# Nanobody design review: (R)-specific enoyl-CoA hydratase

The binder, a nanobody, covers neighbouring β-strands and an adjoining loop on the (R)-specific enoyl-CoA hydratase from Pseudomonadota. This surface is largely polar, with threonines, acidic side chains, a lysine and exposed backbone. All structures here are computed, and every effect on binding is judged from a model's assessment of the predicted interface rather than measured.

Target sequence: MSDFHVKVGDGATFTKTVSESDVYLFAGITGDLAPNHVNKAYMEKSSYGKLMAHGALMVGYMSTASSKAIEHCRDADETPVSLGYDRLRFLKPVFLGDTVTVDYEITAIDKERRRSTADIKVTNQDGDLTAVGQHILKWVPNT

Starting nanobody: EVQLVESGGGVVQPGGSLRLSCVASRIIVSKDVMAWYRQTPGNQRDWLATILSRGVTLYADSVKGRFTVSRDNAKNTVYLQMNSLRPEDTALYYCRDADYDYWGQGTLVTVSS

Predicted structure:
């Protein structure tokens, strides 16, 4: 029996259609106005043909899934904070209008260091894997 | 070498049912994103269903409510239960491991009266 806040196999799934507002707000907030994300005429000349989401926007959706996976822990005596992401890879472009599903699954717990590790996989509406990574949460005692 | 071996295809009348199986070797189906596709001659493969590593299932609108993807982790096997089959479901059906982009050889389903 695990006596930690979460256990191996815990997780969440998050599905969203990537909209113009997602991409344009992300571009505006971050300052990443590369023409790939904001210049339709530029991208129509490219082999891709369409505007694409930032790879980093997928990490934002991963953060959503992590928050959903641990929402039952809001009253815990420790605060979960994101320590980092390992082995992030952007495997296929995500275009405006694509629907992505993020699957977040806790795969390891380190009780001594107060950490949980999760695998994250992002798939699109065609069943393709578009992004992957590992997420590390540090559980910090409140006092 | 990874192998995905589909079976369970055949000839069935409209309204009938079939269960396809995909037996995997050298991968663990419960750790990967596993999916089913179908292909008719002259067309691209169509995505049908996905089972995620946590067991969550996703379906294309064209098959939602009629097809069910599942797995048996002890047998390292993924299934596609196909109900209320129609002539337009006639196709070659493929199992795929999306993590590594491995495809099976396919199993033929023919729905005809």
């Amino acid at each position: 029996m695990s006596d930690f806040h979460v256990k191996v196999g815990d997780g969440a799934t998050f599905t969203k259609t990537v909209s113009e507002s997602d991409v344009y707000l992300f571009a505006g907030i971050t300052g990443d106005l590369a023409p790939n994300h904001v210049n339709k005429a530029y991208m129509e000349k490219s082999s891709y043909g369409k505007l694409m989401a930032h790879g980093a926007l997928m990490v934002g959706y991963m953060s959503t899934a992590s928050s959903k996976a641990i929402e039952h822990c809001r009253d815990a005596d420790e605060t979960p904070v994101s320590l980092g992401y390992d082995r992030l890879r952007f495997l296929k472009p995500v275009f405006l209008g694509d629907t992505v599903t993020v699957d977040y699954e806790i795969t390891a717990i380190d009780k001594e260091r107060r950490r949980s590790t999760a695998d994250i996989k992002v798939t699109n509406q065609d069943g393709d894997l578009t992004a992957v990574g590992q997420h590390i949460l540090k559980w910090v005692p409140n006092t | 070498e990874v192998q995905l071996v589909e079976s369970g295809g055949g000839v069935v009348q409209p309204g009938g049912s079939l269960r396809l199986s995909c037996v995997a070797s050298r991968i663990i189906v419960s750790k990967d994103v596993m999916a089913w596709y179908r292909q008719t001659p002259g067309n691209q493969r169509d995505w049908l269903a996905t089972i995620l590593s946590r067991g969550v299932t996703l379906y294309a609108d064209s098959v939602k409510g009629r097809f069910t993807v599942s797995r048996d982790n002890a047998k390292n096997t993924v299934y596609l239960q196909m109900n209320s089959l129609r002539p337009e479901d006639t196709a070659l059906y493929y199992c795929r491991d999306a993590d590594y982009d491995y495809w099976g050889q396919g199993t033929l389903v023919t729905v005809s009266s």

Numbering is sequential along each chain and follows no antibody scheme. At the start, the binder's CDR2 lies across target T13, T101, D103 and E105. CDR1 meets target K121 and T123, CDR3 reaches target K121, D128 and L129, and framework residues Y37 and W47 sit against the loop around target D126. The parent sequence is always the best design so far.

## 1. T50I/D99F

With T50I/D99F, predicted affinity falls sharply, and the binder cannot be placed reliably. In the parent sequence, T50 in CDR2 grazes target G127, while D99 in CDR3 forms a salt bridge with target K121. Phenylalanine cannot keep that charge pair, though the larger isoleucine may also contribute.

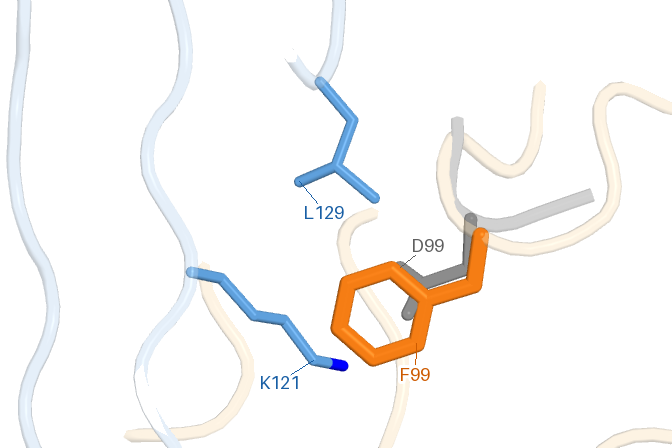
Binder D99F overlaid on the parent pose near target K121 and L129, with the old side chain gray, the new one orange and target residues blue. Here and below, any dashes link polar atoms that lie close in one sampled model; the text counts only contacts that most of the models share.

## 2. R54S/R96G

R54S/R96G gives much lower predicted affinity and no dependable pose. Both binder arginines form salt bridges in the parent sequence: R54 in CDR2 with target D103, and R96 in CDR3 with target D128. Removing positive charges probably weakens the match to this acidic surface.

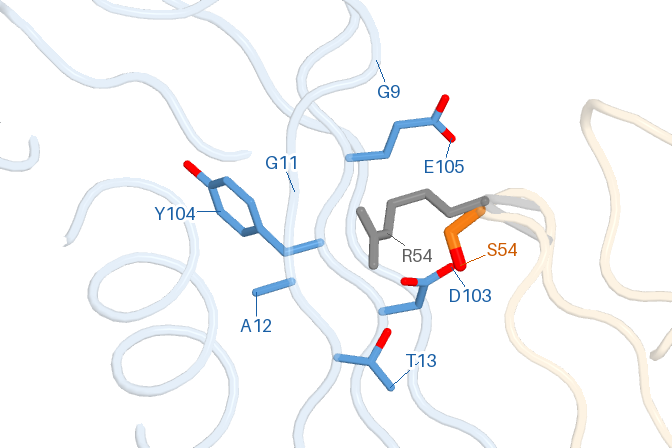
Binder R54S overlaid on the parent pose beside target T13, D103 and E105.

## 3. S53P/A98Q

Predicted affinity rises with S53P/A98Q, which becomes the parent sequence. In CDR3, A98 hardly reaches the target loop, whereas the longer Q98 hydrogen-bonds to the backbone of target G127 and L129. In CDR2, P53 rests against target D103, giving up serine's hydrogen bonds to D103 and E105 but perhaps stiffening its own loop.

Elsewhere, binder D32 gains a salt bridge to target K121, and binder T50 a hydrogen bond to the backbone of target G127. Binder Y37 loses its hydrogen bond to target D126, and binder R54 its hydrogen bond and salt bridge to target T13 and D103. Neither edit can be credited alone.

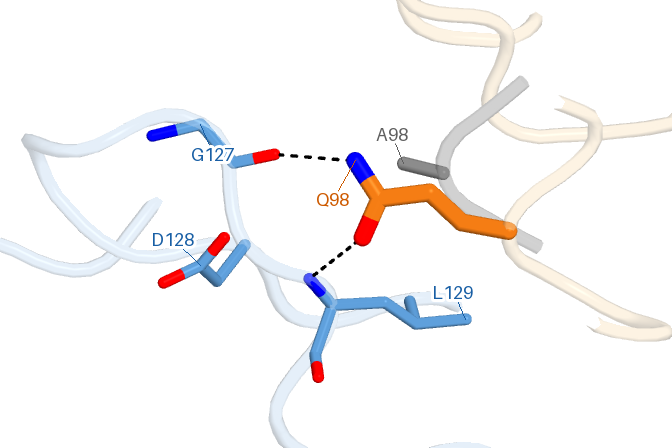
Binder A98Q beside target G127, D128 and L129.

## 4. D32N/R54I

D32N/R54I lowers predicted affinity greatly and leaves the pose uncertain. In the parent sequence, binder R54 now hydrogen-bonds to the backbone of target G9 and pairs with target E105, neither of which an isoleucine side chain can do. D32N also removes the CDR1 charge facing target K121.

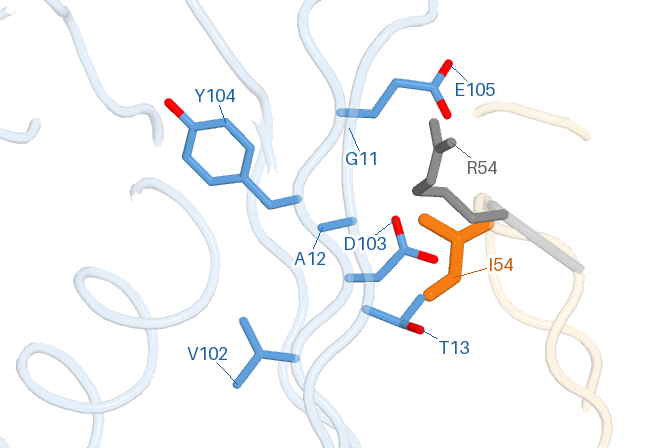
Binder R54I overlaid on the parent pose near target G11, A12, D103 and E105.

## 5. D32N/L58N

For D32N/L58N, predicted affinity is about the same, so the parent sequence stays. Binder N32 loses the salt bridge and only brushes target K121. Position 58 in CDR2 skims target T123, N124 and G127 as either leucine or asparagine. Tolerance of D32N here suggests that R54I drives the fall in design 4.

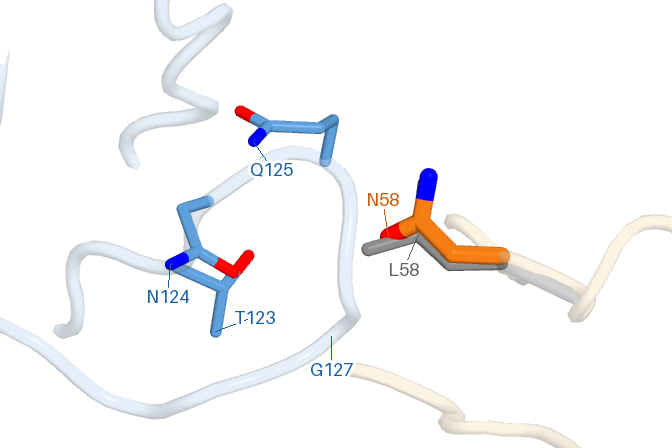
Binder L58N beside target T123, N124, Q125 and G127.

## 6. P53K/R54N

Predicted affinity is far lower with P53K/R54N, and no reliable pose emerges. Lysine replaces the compact binder proline lying against target D103, while asparagine lacks the reach and charge that binder R54 offers target E105. A positive charge one position earlier does not appear to compensate.

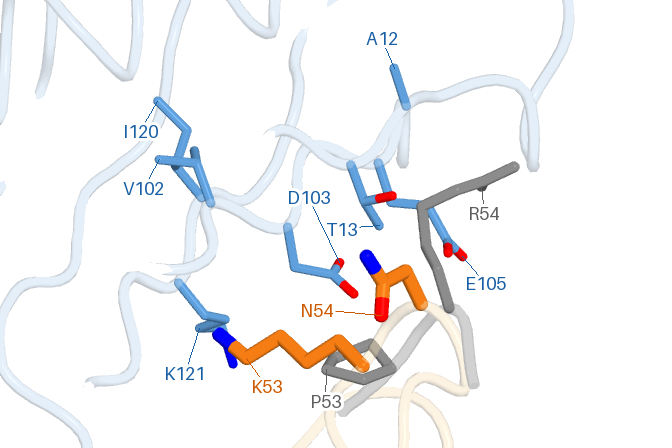
Binder P53K/R54N overlaid on the parent pose near target D103, E105 and K121.

## 7. P53K/R54H

P53K/R54H brings a steep fall in predicted affinity, with the binder's placement unresolved. The same contacts with target G9, D103 and E105 are at stake. Histidine is shorter than arginine and mostly neutral, so it is probably a poor substitute, but P53K may share the blame.

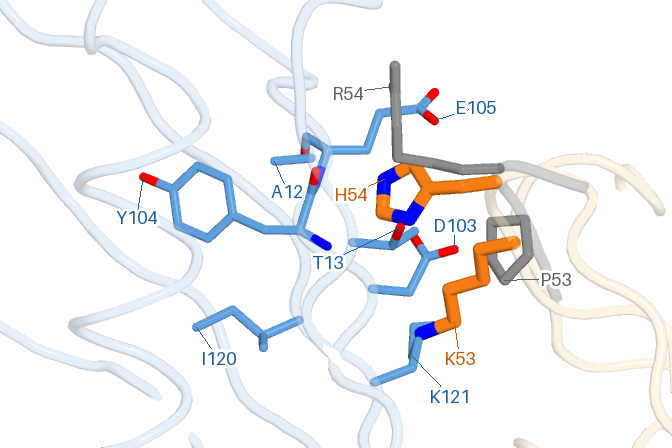
Binder P53K/R54H overlaid on the parent pose near target T13, D103, E105 and K121.

## 8. K31S/P53L

With K31S/P53L, predicted affinity is much lower and the pose is doubtful. K31 in CDR1 hydrogen-bonds to target K121 through its own backbone, which serine could in principle still do. Suspicion therefore leans toward the bulkier, less constrained leucine beside target D103, although the edits are not separated.

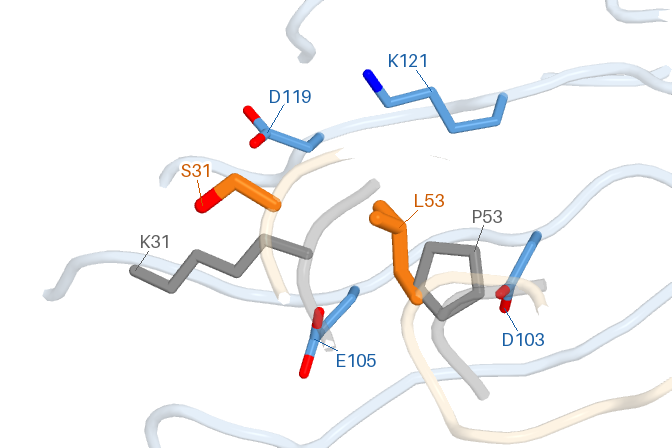
Binder K31S/P53L with target D103, E105, D119 and K121.

## 9. P53T/L58N

Predicted affinity falls heavily for P53T/L58N, which has no trustworthy pose. Because L58N is tolerated in design 5, P53T is the likelier cause. Proline's ring may hold CDR2 in a useful shape against target D103, though the starting design adopts a pose with serine there.

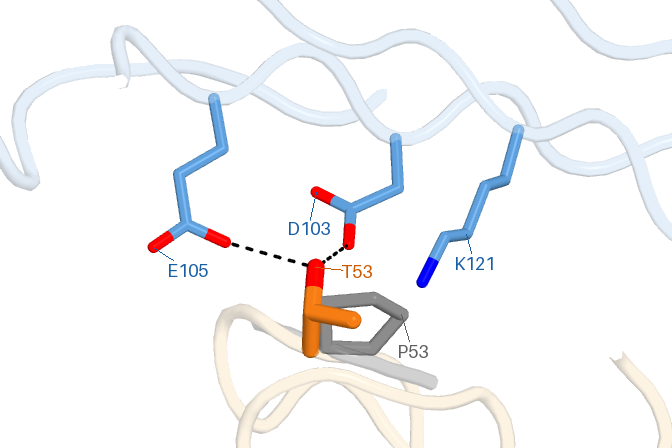
Binder P53T with target D103, E105 and K121.

## 10. K31R/V56H

K31R/V56H has higher predicted affinity, and both edits join the parent sequence. In CDR1, R31 keeps the backbone hydrogen bond to target K121, adds a salt bridge to target D119 and lies against target T107. In CDR2, H56 touches target T101 as well as T13, which valine already contacts, while binder R54 leaves T13. Arginine's broad charged group and histidine's ring plausibly extend coverage of the strands, but their separate contributions are unknown.

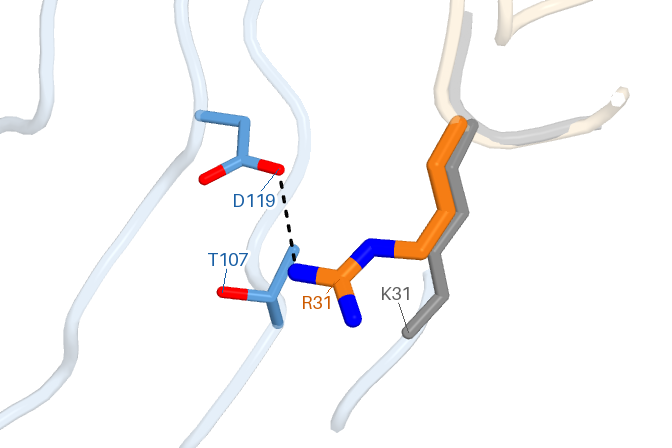
Binder K31R beside target T107 and D119.

## 11. I28L/Y100N

I28L/Y100N leaves predicted affinity essentially unchanged and is not carried forward. Neither position 28 in CDR1 nor position 100 in CDR3 keeps in contact with the target, before or after, which probably explains the tolerance.

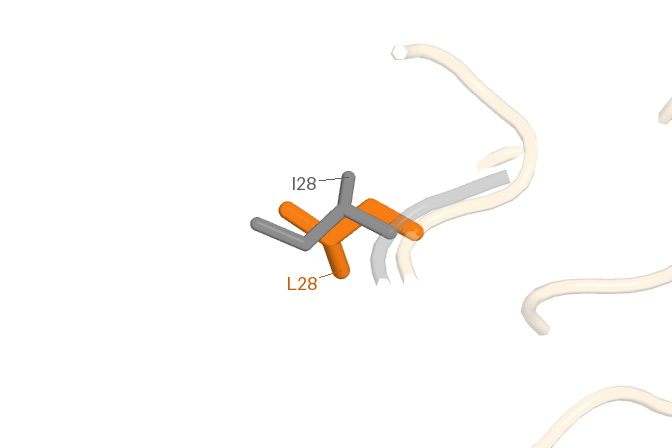
Binder I28L, with no target residue near enough to draw.

## 12. R31N/L52H

Predicted affinity falls a long way with R31N/L52H, and the pose becomes unreliable. Asparagine cannot maintain binder R31's salt bridge to target D119. L52 in CDR2 sits among target T101, D103 and T123, where a flat, polar histidine may fit poorly. Either edit could be responsible.

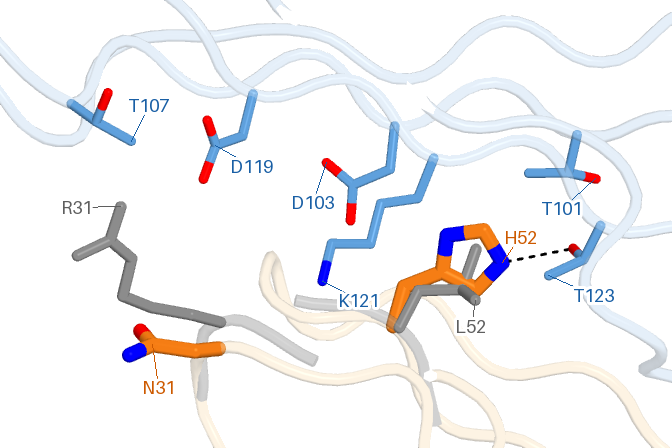
Binder R31N/L52H with target T101, D103, T107, D119 and T123.

## 13. I28L/D32N

With I28L/D32N, predicted affinity holds roughly steady, and the parent sequence is retained. Binder position 28 stays off the interface, and N32 again gives up the salt bridge to target K121. That bridge looks dispensable, perhaps because binder D99 also pairs with the same lysine.

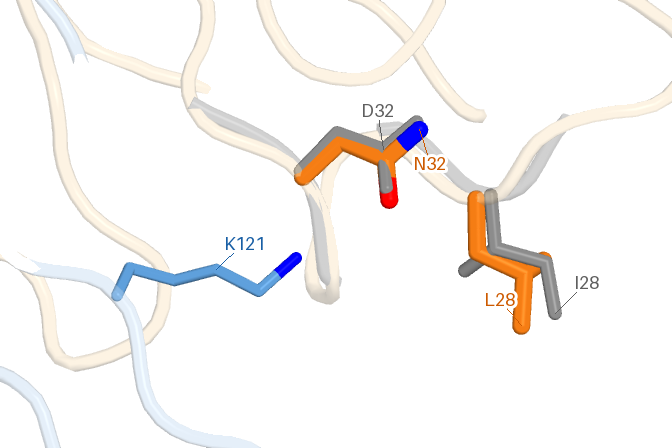
Binder I28L/D32N with target K121.

## 14. R54P/L58F

R54P/L58F makes predicted affinity far lower. The binder adopts a different pose, with P54 against target R87 and F58 against target D119 and V132. Losing arginine's hold on target G9 and E105 may release CDR2 from its site, though the larger ring at binder position 58 could also matter.

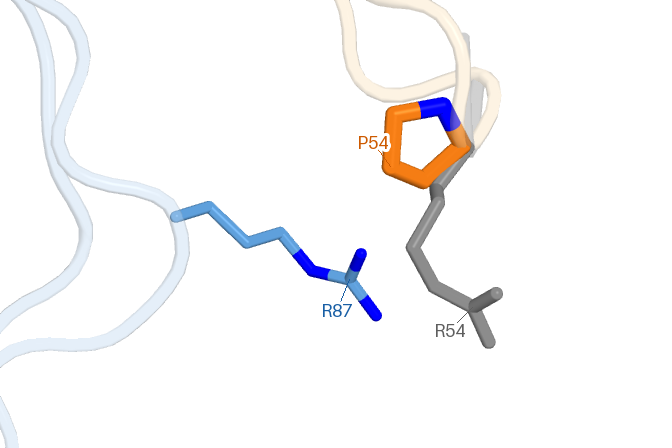
Binder R54P beside target R87, with the old binder overlaid on the new pose.

## 15. L52T/Q98L

Predicted affinity is much lower for L52T/Q98L. Binder L98 still lies against target D128 and L129, but without an amide it loses the hydrogen bonds to the loop backbone. Binder T52 gains a hydrogen bond to target D103 and loses contact with T101, and binder R31's bridge to target D119 disappears. Packing alone may be insufficient at position 98, although these other losses cloud the inference.

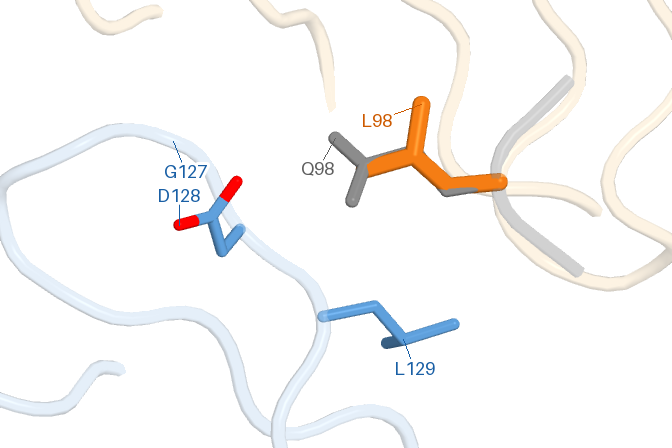
Binder Q98L beside target G127, D128 and L129.

## 16. R54Y/H56L

R54Y/H56L produces a large fall in predicted affinity, without a credible pose. Tyrosine supplies bulk but no positive charge for target E105, and leucine replaces the binder histidine that spans target T13 and T101. Both may suit this polar patch less well.

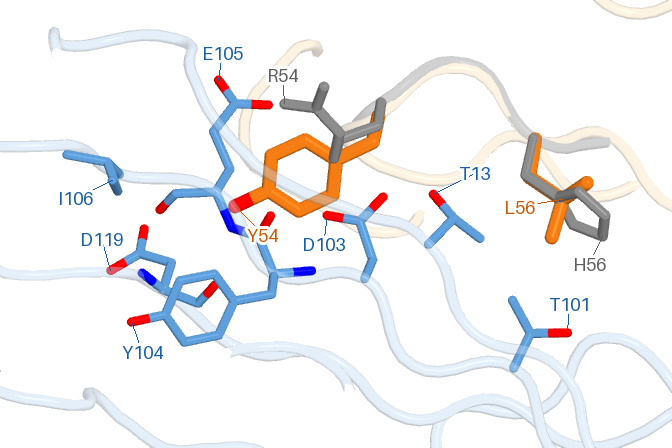
Binder R54Y/H56L overlaid on the parent pose near target T13, T101, D103 and E105.

## 17. R54Y/L58N

For R54Y/L58N, predicted affinity falls steeply and the placement is uncertain. Binder H56 is intact here and L58N is tolerated earlier, so the likely cause is the loss of arginine's contacts with target G9 and E105.

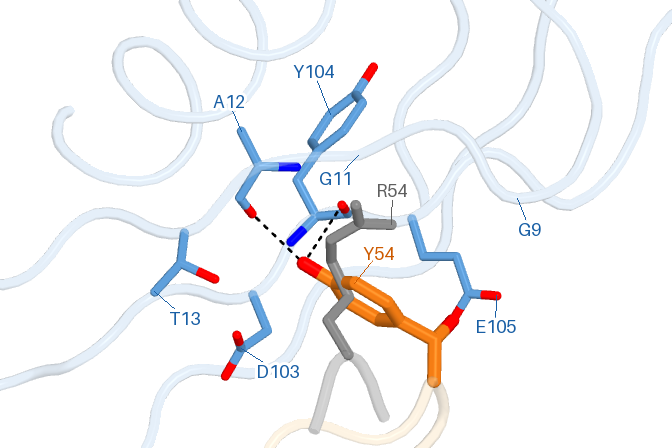
Binder R54Y with target G9, T13, D103 and E105.

## 18. V33H/L58P

Predicted affinity is far lower with V33H/L58P, and no convincing pose is found. V33 in CDR1 nestles among target K121, T123 and L129, where histidine may be too large. Binder L58 makes little contact, but proline could distort the backbone there.

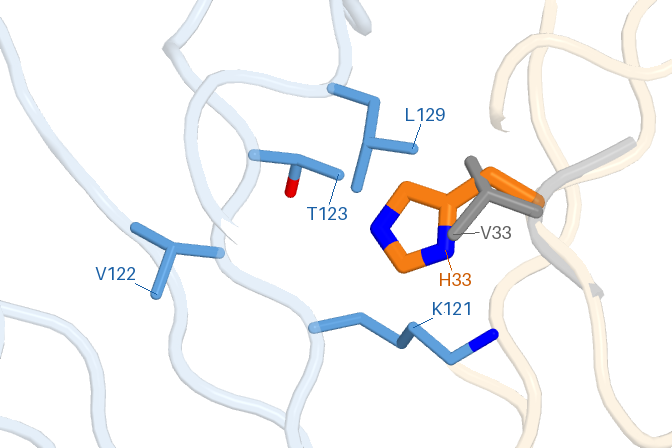
Binder V33H overlaid on the parent pose near target K121, T123 and L129.

## The resulting sequence and what the target favors

The best design overall is design 10, which carries K31R/S53P/V56H/A98Q. Its predicted affinity is higher than the starting nanobody's, and its interface is modelled with confidence.

Final sequence: EVQLVESGGGVVQPGGSLRLSCVASRIIVSRDVMAWYRQTPGNQRDWLATILPRGHTLYADSVKGRFTVSRDNAKNTVYLQMNSLRPEDTALYYCRDQDYDYWGQGTLVTVSS

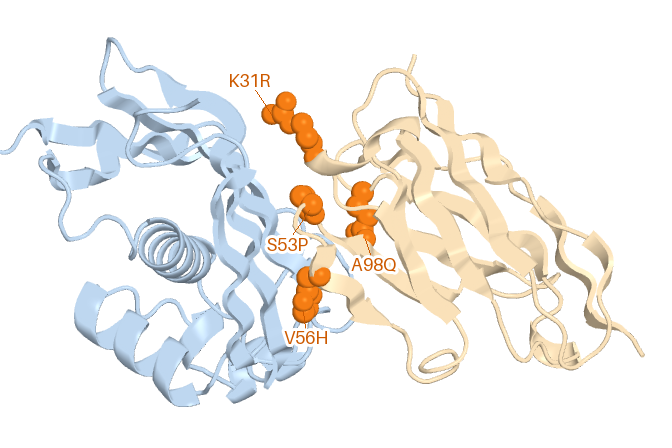
The final complex, with the target pale blue, the binder pale orange and the side chains changed from the start as orange spheres.

The predictions favor a binder that meets the target's acids with arginines and its exposed backbone with hydrogen bonds. Binder R54, facing target G9 and E105, has the strongest support: every design replacing it has far lower predicted affinity, although each carries a second edit. The favored design also places R31 at target D119, D99 at target K121, H56 across target T13 and T101, and the polar T50 and Q98 along the backbone around target G127. Between them, the nonpolar binder residues V33, L52 and P53 fit closely against the strands. Because all edits come in pairs, these individual roles remain inferences.

The predictions argue against neutral replacements at binder position 54, histidine at 33 or 52, lysine, leucine or threonine at 53, and hydrophobic swaps at 50, 98 or 99. Binder positions 28, 32 and 100 appear more forgiving, as does 58 for asparagine, but the edits tried there bring no predicted gain.